# Substitutions in a minibinder against an actinomycete protein

The target is the mycothiol-dependent maleylpyruvate isomerase metal-binding domain-containing protein from Actinomycetes.

Target sequence: MDHEARWYAIEQERLHLADMLESLTPHEWDAPSLCEGWRVRDVAAHVALGANPPLRAAAREAIRTYGRFNKMNQALGIAYGSRPVDQIVAALRKHAASRKLPPITNQRNILADTLIHAQDIALPLSRDHHMPVELARDSADRLWEMIWPMWAKRRYRGVRFTATDTAWSAGRGSDVHGPISALLMVLGGRRATLSHLSGDGLPHLTPRV

Starting binder sequence: MTRRDRRQVRELVRKMQEDDNHPLTRRDAREYHRLFRKALREARRDPDALRALATLALGAPYNGFGFFDDD

The two are predicted to dock like this:
């Protein structure tokens, strides 16, 4: 997948997320997401922040949390997620075509972030949000190949992942197979999609994450 | 923060943003953590450290994954 095609895909996925968010009830906006400590509204705000990163707010939260990285990011998402939901959606639409990157990230990480966080919202709400197979494949490759902070090759040592809906596989060992979208969520550390997977390797995916 | 430290922050940003396939290697992770902690310690008294902290704190797109060690 080339660089220009990936920016176009990121824009489209941000817009598709915005469309889903516009359909949410007030109760759904406040529901827990797959991200511990974040409501649906907080995850949505986080995706929008990736398109227009707030440098000063990030530094402030790093100081307030004594550099505890997960706590810092959690607090930042809650702060921006506490705004009126129409402003969260508007920010995502406004910046959908943005090519701005947080300093320590790249295009492929933003695509993976966008795809996974859309499911972090949709799955707890039992909403069927489409993840395009070719985008999921591209992001699965990225998460498998990168080292810090994913460590996928180490975390899933002894497992061979095989997609059932596209030509993709990674790793060696006991078989885990299913839709590439469910495999991507596992590579991203989510356990919500394990029920969509099959194979003798499934016991290796719990509870070691 | 030293002039060398600031150069290393810029180099880490450059590696990530100029190469879509750049892995964050073990060396990158150690350098990131060293620079982040130093910037955090010095941010209240050193404007260069505050600027570096702002840069390094925005590595956060991964943080919804929960993989970082907060210790």
């Amino acid at each position: 997948m080339d660089h220009e095609a990936r920016w176009y895909a990121i824009e489209q996925e941000r817009l598709h997320l915005a469309d889903m968010l516009e359909s949410l009830t007030p109760h759904e906006w406040d529901a827990p997401s797959l991200c511990e400590g974040w409501r649906v509204r907080d995850v949505a705000a986080h995706v929008a922040l990736g398109a227009n990163p707030p440098l000063r707010a990030a530094a402030r939260e790093a100081i307030r949390t004594y550099g505890r990285f997960n706590k810092m990011n959690q607090a930042l998402g809650i702060a921006y997620g506490s705004r009126p939901v129409d402003q969260i959606v508007a920010a995502l639409r406004k910046h959908a075509a943005s090519r701005k990157l947080p300093p320590i990230t790249n295009q492929r990480n933003i695509l993976a972030d966008t795809l996974i966080h859309a499911q972090d919202i949709a799955l707890p709400l039992s909403r069927d949000h489409h993840m395009p197979v070719e985008l999921a494949r591209d992001s699965a490759d990225r998460l498998w190949e990168m080292i810090w902070p994913m460590w996928a090759k180490r975390r899933y040592r002894g497992v061979r992942f095989t997609a059932t809906d596209t030509a993709w596989s990674a790793g060696r060992g006991s078989d885990v197979h299913g839709p590439i979208s469910a495999l991507l969520m596992v590579l991203g550390g989510r356990r919500a999609t394990l029920s969509h997977l099959s194979g003798d390797g499934l016991p290796h995916l719990t509870p070691r994450v | 923060m030293t002039r060398r430290d600031r150069r290393q922050v810029r180099e880490l940003v450059r590696k990530m943003q100029e190469d879509d396939n750049h892995p964050l290697t073990r060396r990158d992770a150690r350098e990131y953590h060293r620079l982040f902690r130093k910037a955090l310690r010095e941010a209240r008294r050193d404007p260069d450290a505050l600027r570096a902290l702002a840069t390094l704190a925005l590595g956060a797109p991964y943080n919804g994954f929960g993989f970082f060690d907060d210790d």

All structures and binding outcomes described here are computational predictions, not measured results.

## The loops and the faces of helices 2 and 3

Problem: What happens when the starting binder takes H22E, in the loop after helix 1, and G64T, in the tail after helix 3?

Solution: The candidate ranks worse, so the starting binder remains the parent sequence. The backbone hydrogen bond from binder position 22 to target R142 disappears, and T64 only grazes target R190, to which the glycine backbone was hydrogen-bonded. Either loss could be responsible.

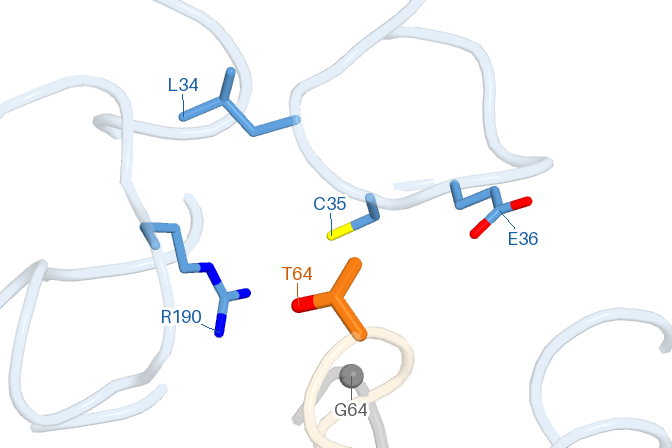
G64T near target C35, E36 and R190, with the old binder laid onto the new pose, the old side chain gray, the new one orange and target residues blue. These views use one predicted model apiece and draw its polar contacts as dashes; some don't hold up in repeat predictions, and the text doesn't count them.

Problem: Does R26H, in helix 2, alter predicted binding?

Solution: Predicted binding is essentially unchanged, and the parent sequence keeps R26. Both side chains rest against target W151. Histidine removes a positive charge from beside target R154, but that repulsion seems to cost little.

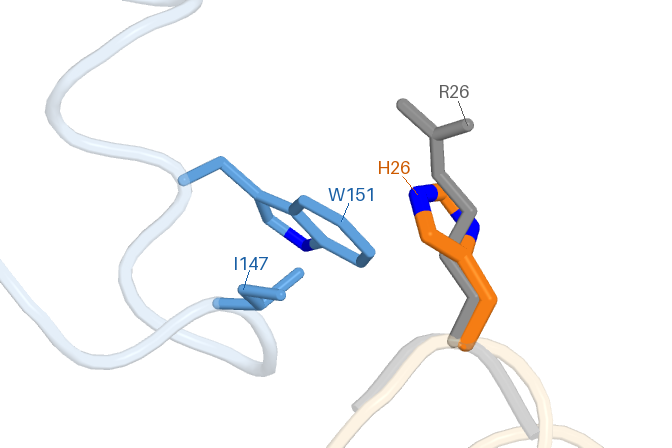
R26H beside target I147 and W151.

Problem: How does the binder fare with Y62Q in helix 3?

Solution: It ranks about level with the parent sequence, which stays. Tyrosine lies against target N109, whereas glutamine meets target P149. In this pose, the aromatic ring appears to offer no advantage over a smaller amide.

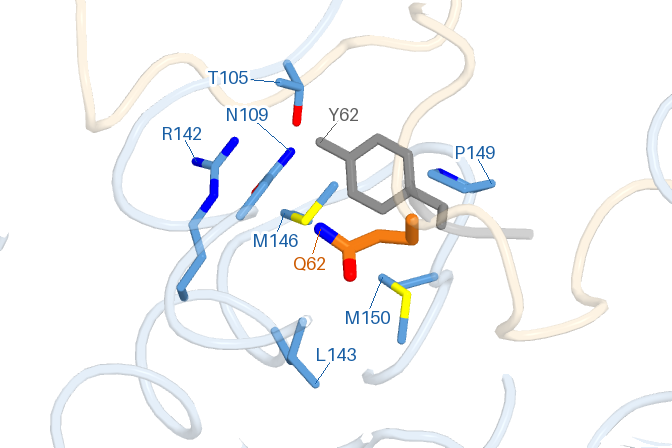
Y62Q among target N109, M146, P149 and M150.

Problem: What comes of pairing D20E, in the loop after helix 1, with L40K in helix 2?

Solution: The pair scores below the parent sequence and is dropped. Binder E20 preserves the aspartate's hydrogen bond to target H3 and salt bridge with target R6. Binder K40 hydrogen-bonds to the backbone of target Y66 but gives up target I63, which binder L53 also loses. Weaker nonpolar packing around I63 is a plausible cause, though neither substitution is tested alone.

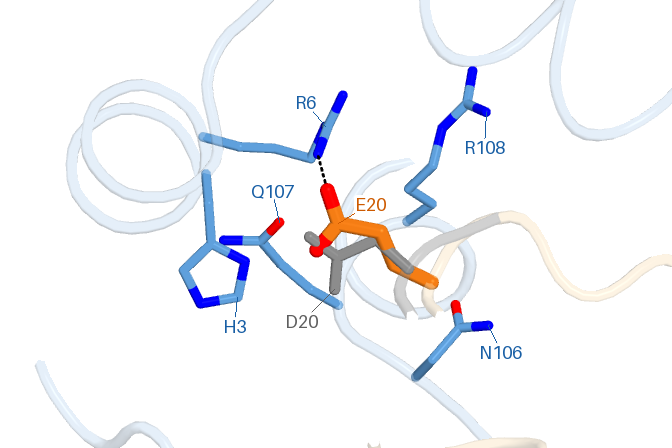
D20E with target H3, R6, N106 and R108.

Problem: What if L40F and L53F put aromatic rings on helices 2 and 3?

Solution: The candidate ranks far worse, and both leucines stay. Each leucine touches target I63, while each phenylalanine meets target G67 instead. Binder A54 and A57 also lose their respective contacts with target L55 and A58, suggesting that the rings together are too bulky for helix 3 to sit closely.

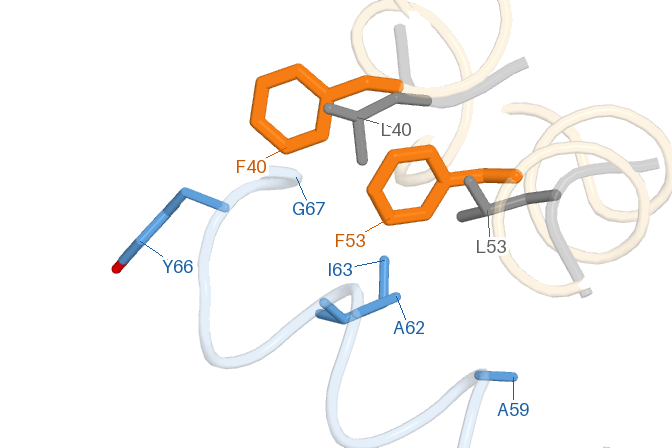
L40F and L53F facing target A62, I63, Y66 and G67.

## Loop and tail contacts around target W148 and M150

Problem: How does the tail respond to F65Y?

Solution: Predicted binding holds about steady, and the substitution is not adopted. Phenylalanine contacts target I116, M150 and R190, whereas tyrosine lies elsewhere and merely brushes target C35. The contacts do not explain why this loss costs so little.

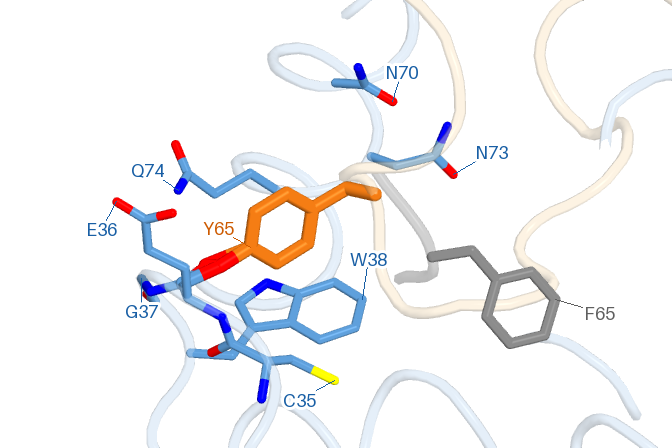
F65Y near target C35, W38 and N73, with the old binder laid onto the new pose.

Problem: What does L24Q do in the loop leading into helix 2?

Solution: It is predicted to boost binding, and this candidate becomes the parent sequence. Glutamine retains leucine's packing and backbone pairing with target W148, while its amide adds hydrogen bonds to target N109, R142 and the W148 backbone. A leucine side chain cannot serve these polar partners, which probably explains the gain. Binder Y62 also picks up contacts with target L49, G50 and P102.

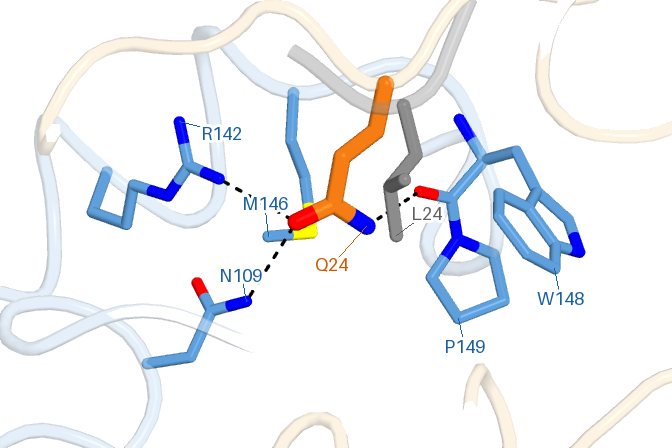
L24Q with target N109, R142 and W148.

Problem: Where does a candidate with Q24L and the tail substitution F68I rank?

Solution: It ranks worse than the parent sequence and is set aside. Restoring leucine removes the side-chain hydrogen bonds to target N109, R142 and W148. Binder I68 still touches target P149 and hydrogen-bonds through its backbone to target N70. Given the result for L24Q alone, the reversal is the likelier cause.

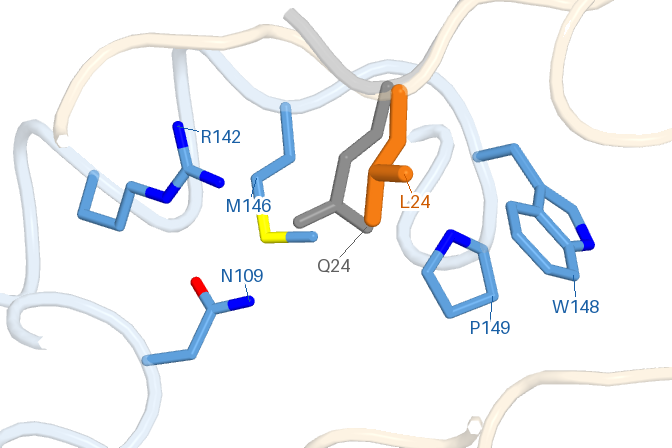
Q24L beside target N109, R142 and W148.

Problem: What is the effect of Q24L together with Y62W?

Solution: Predicted binding is reduced, so Q24 and Y62 remain. The glutamine's side-chain hydrogen bonds are again lost. Binder Y62, which now hydrogen-bonds to the backbone of target H46 and G50, gives way to a tryptophan lying against another patch, including target L143, M146 and M150. That new packing apparently cannot make up for the polar contacts lost at both positions.

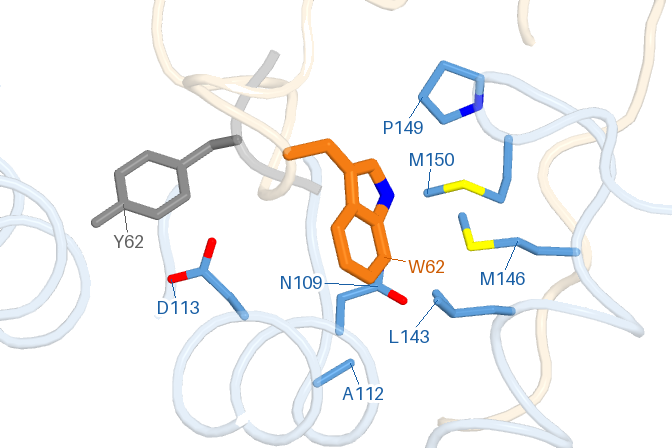
Y62W among target N109, L143, M146 and M150, with the old binder laid onto the new pose.

## The helices against the target's G67 and I104 loops

Problem: Does F36Y in helix 2 make a difference?

Solution: The candidate scores about the same as the parent sequence, which is retained. Tyrosine adds a hydrogen bond to the backbone of target G67 but loses target A62, and binder Y62 loses packing with target H46, L49 and G50. Gains and losses may cancel.

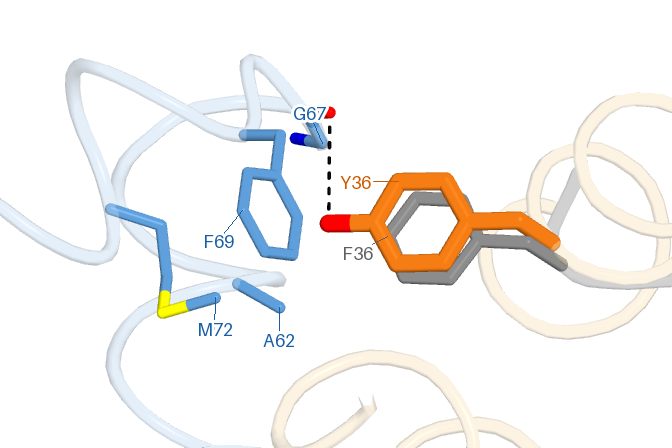
F36Y near target A62, G67, F69 and M72.

Problem: What follows from L56E in helix 3 combined with F65L in the tail?

Solution: By the model, this candidate is far less likely to bind, and it is discarded. Its placement on the target is too uncertain for new contacts to be read. In the parent sequence, L56 touches target I104, and F65 lies against target L143, M146 and M150. A charge beside I104 could be costly, as could losing the ring, but the effects cannot be separated.

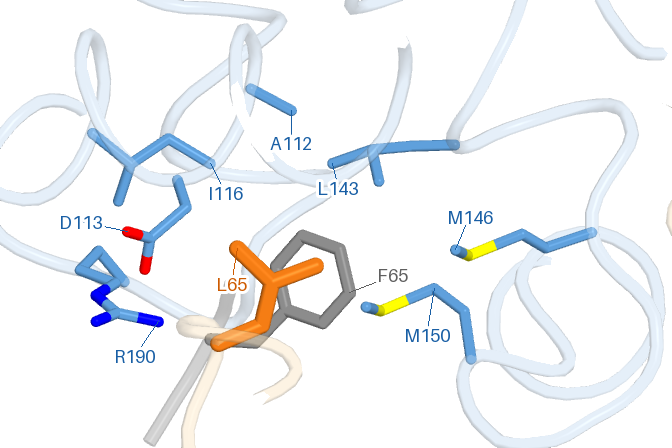
F65L with target L143, M146, M150 and R190.

Problem: How do Q17N in helix 1 and P61I in helix 3 fare together?

Solution: Predicted binding is improved, and both enter the parent sequence. The shorter amide of binder N17 keeps a hydrogen bond to the backbone of target P102 and trades P103 for T105, with which it also pairs backbone to backbone. Binder I61 rests on target M72 and N73, whereas proline touched F69. A closer fit to the target loop may help, as may removing proline from a helix, but neither substitution can be credited alone.

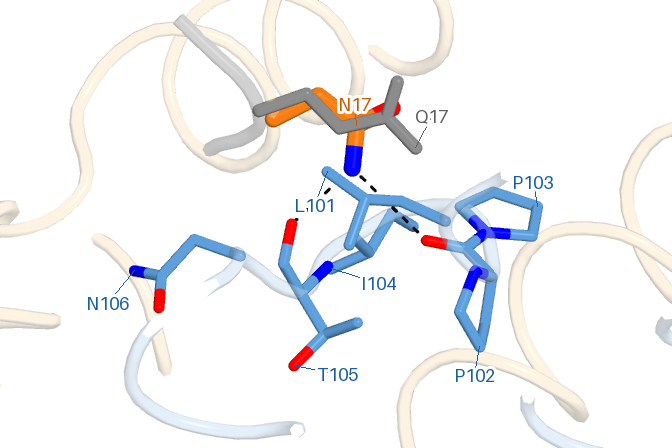
Q17N along target L101, P102, P103 and T105.

Problem: What happens with D20N in the loop and L58E in helix 3?

Solution: The candidate scores far below the parent sequence, and neither substitution is kept. Neutral N20 loses the salt bridge to target R6. Binder E58 brings a carboxylate among nonpolar target P53, L55 and P103, and loses leucine's contacts with P54 and A58. Backbone hydrogen bonds from binder N17, D19 and H22 also disappear. Either change in charge could contribute.

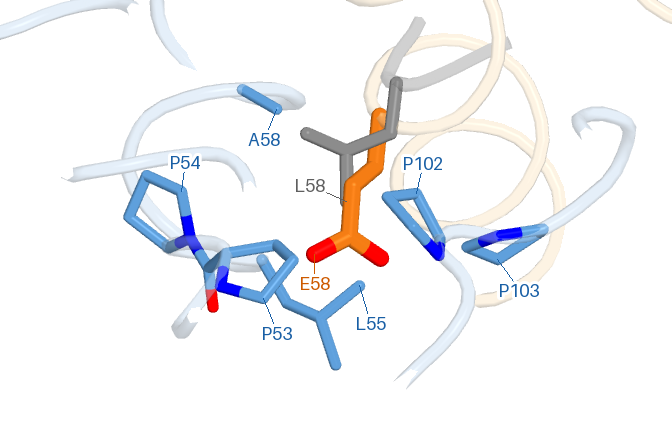
L58E among target P53, P54, L55, A58 and P103.

Problem: How does Y62W perform as the only substitution?

Solution: It is predicted to diminish binding, so tyrosine stays. Tryptophan occupies much the same site, against target H46, L49, G50, P102 and I110. It hydrogen-bonds to H46 but lacks tyrosine's hydrogen bond to the G50 backbone and its packing with target T105. Binder T55 and I61 also lose contacts, suggesting that the larger ring disturbs the fit of helix 3.

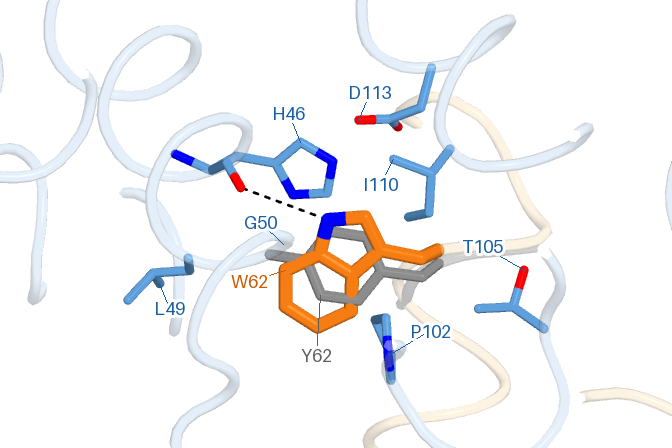
Y62W with target H46, L49, G50, P102 and I110.

Problem: What does F36Y do now that the binder carries N17 and I61?

Solution: Again the ranking hardly moves, and F36 is retained. The hydrogen bond to the backbone of target G67 appears as before, this time with the loss of contact with target M72. The site seems to accept either ring.

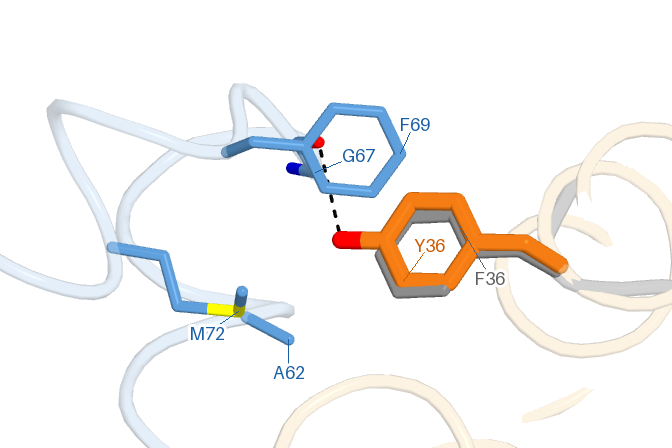
F36Y beside target G67, F69 and M72.

## Helix 3 and the flanking loops

Problem: What results from L53I in helix 3 plus F68L in the tail?

Solution: This candidate ranks worse, leaving the parent sequence in place. Binder I53 keeps target I63 but exchanges A62 for A59. Binder L68 has the same partners as phenylalanine, target F69, N70 and P149, while binder I61, N63 and D69 each lose some packing. The contacts single out neither substitution.

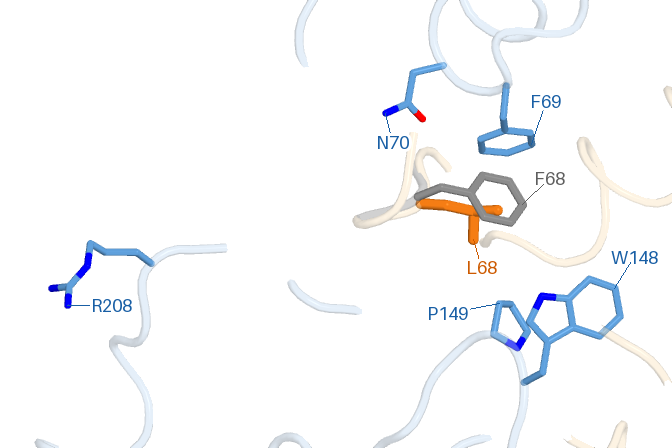
F68L near target F69, N70 and P149.

Problem: How does P23V affect the loop between helices 1 and 2?

Solution: The model rates the candidate less likely to bind, and proline is kept. Binder P23 forms a backbone hydrogen bond with the backbone of target I147, whereas valine only skims target E145. Binder V13 and N17 lose contacts too. Proline's rigid ring may hold the loop in a shape that supports these interactions.

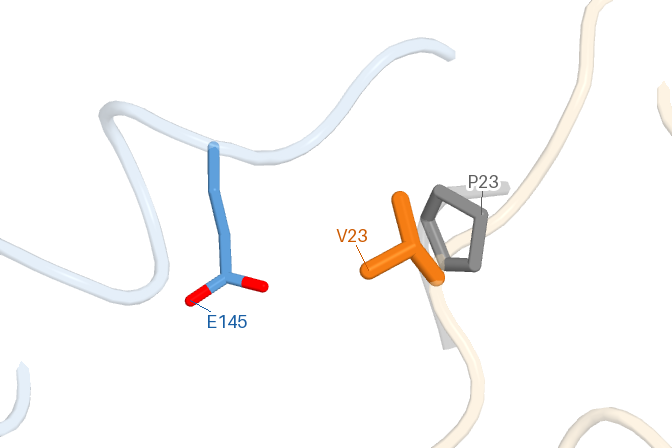
P23V near target E145.

Problem: Does reversing a charge on helix 3 with R51E matter?

Solution: Predicted binding is about unchanged, and the parent sequence keeps R51. Neither side chain makes lasting contact with the target, which probably explains the indifference to charge.

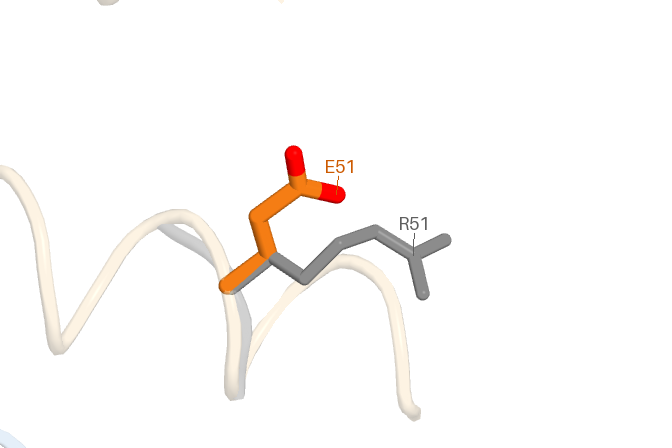
R51E, with no target residue close enough to be drawn.

## The interface as a whole

The best design carries Q17N, L24Q and P61I. It ranks far better than the starting binder, and its interface is predicted with confidence.

Final binder sequence: MTRRDRRQVRELVRKMNEDDNHPQTRRDAREYHRLFRKALREARRDPDALRALATLALGAIYNGFGFFDDD

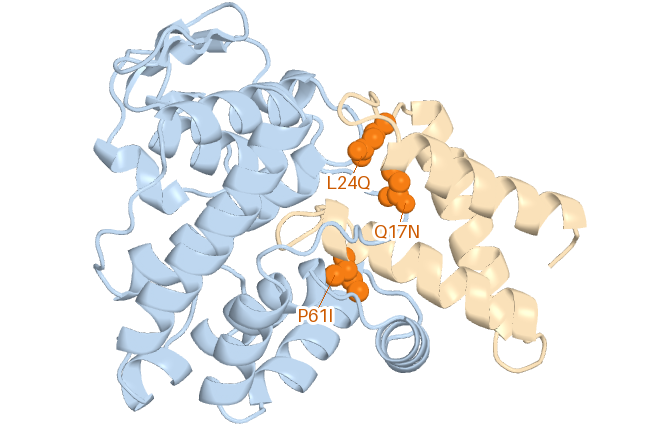
The whole final complex, with the target pale blue, the binder pale orange and the side chains changed by Q17N, L24Q and P61I as orange spheres.

The predictions favor a nonpolar helical face. Binder L12, V13, M16 and L56 gather around target I104, L58 covers the patch around target L55, and L40 and L53 meet target I63. In the tail, binder F65 and F68 lie against target M150 and P149, respectively, although tyrosine at 65 is tolerated in the starting binder.

Around that face, they favor well-placed hydrogen bonds, often to the target's backbone. The clearest cases are glutamine at binder position 24 for target N109, R142 and W148, proline at 23 for backbone pairing with target I147, and tyrosine at 62 once it reaches target H46 and G50. Binder N17 and I61 are favored as a pair, and an acidic residue at 20 supplies the salt bridge to target R6. Binder positions 26, 36 and 51 tolerate the alternatives tried.

The predictions argue against valine at 23, leucine at 24 and tryptophan at 62. The largest predicted losses, all from paired substitutions, come in candidates that put glutamate at binder position 56 or 58, or phenylalanine at both 40 and 53, so leucine is the best-supported choice at those positions.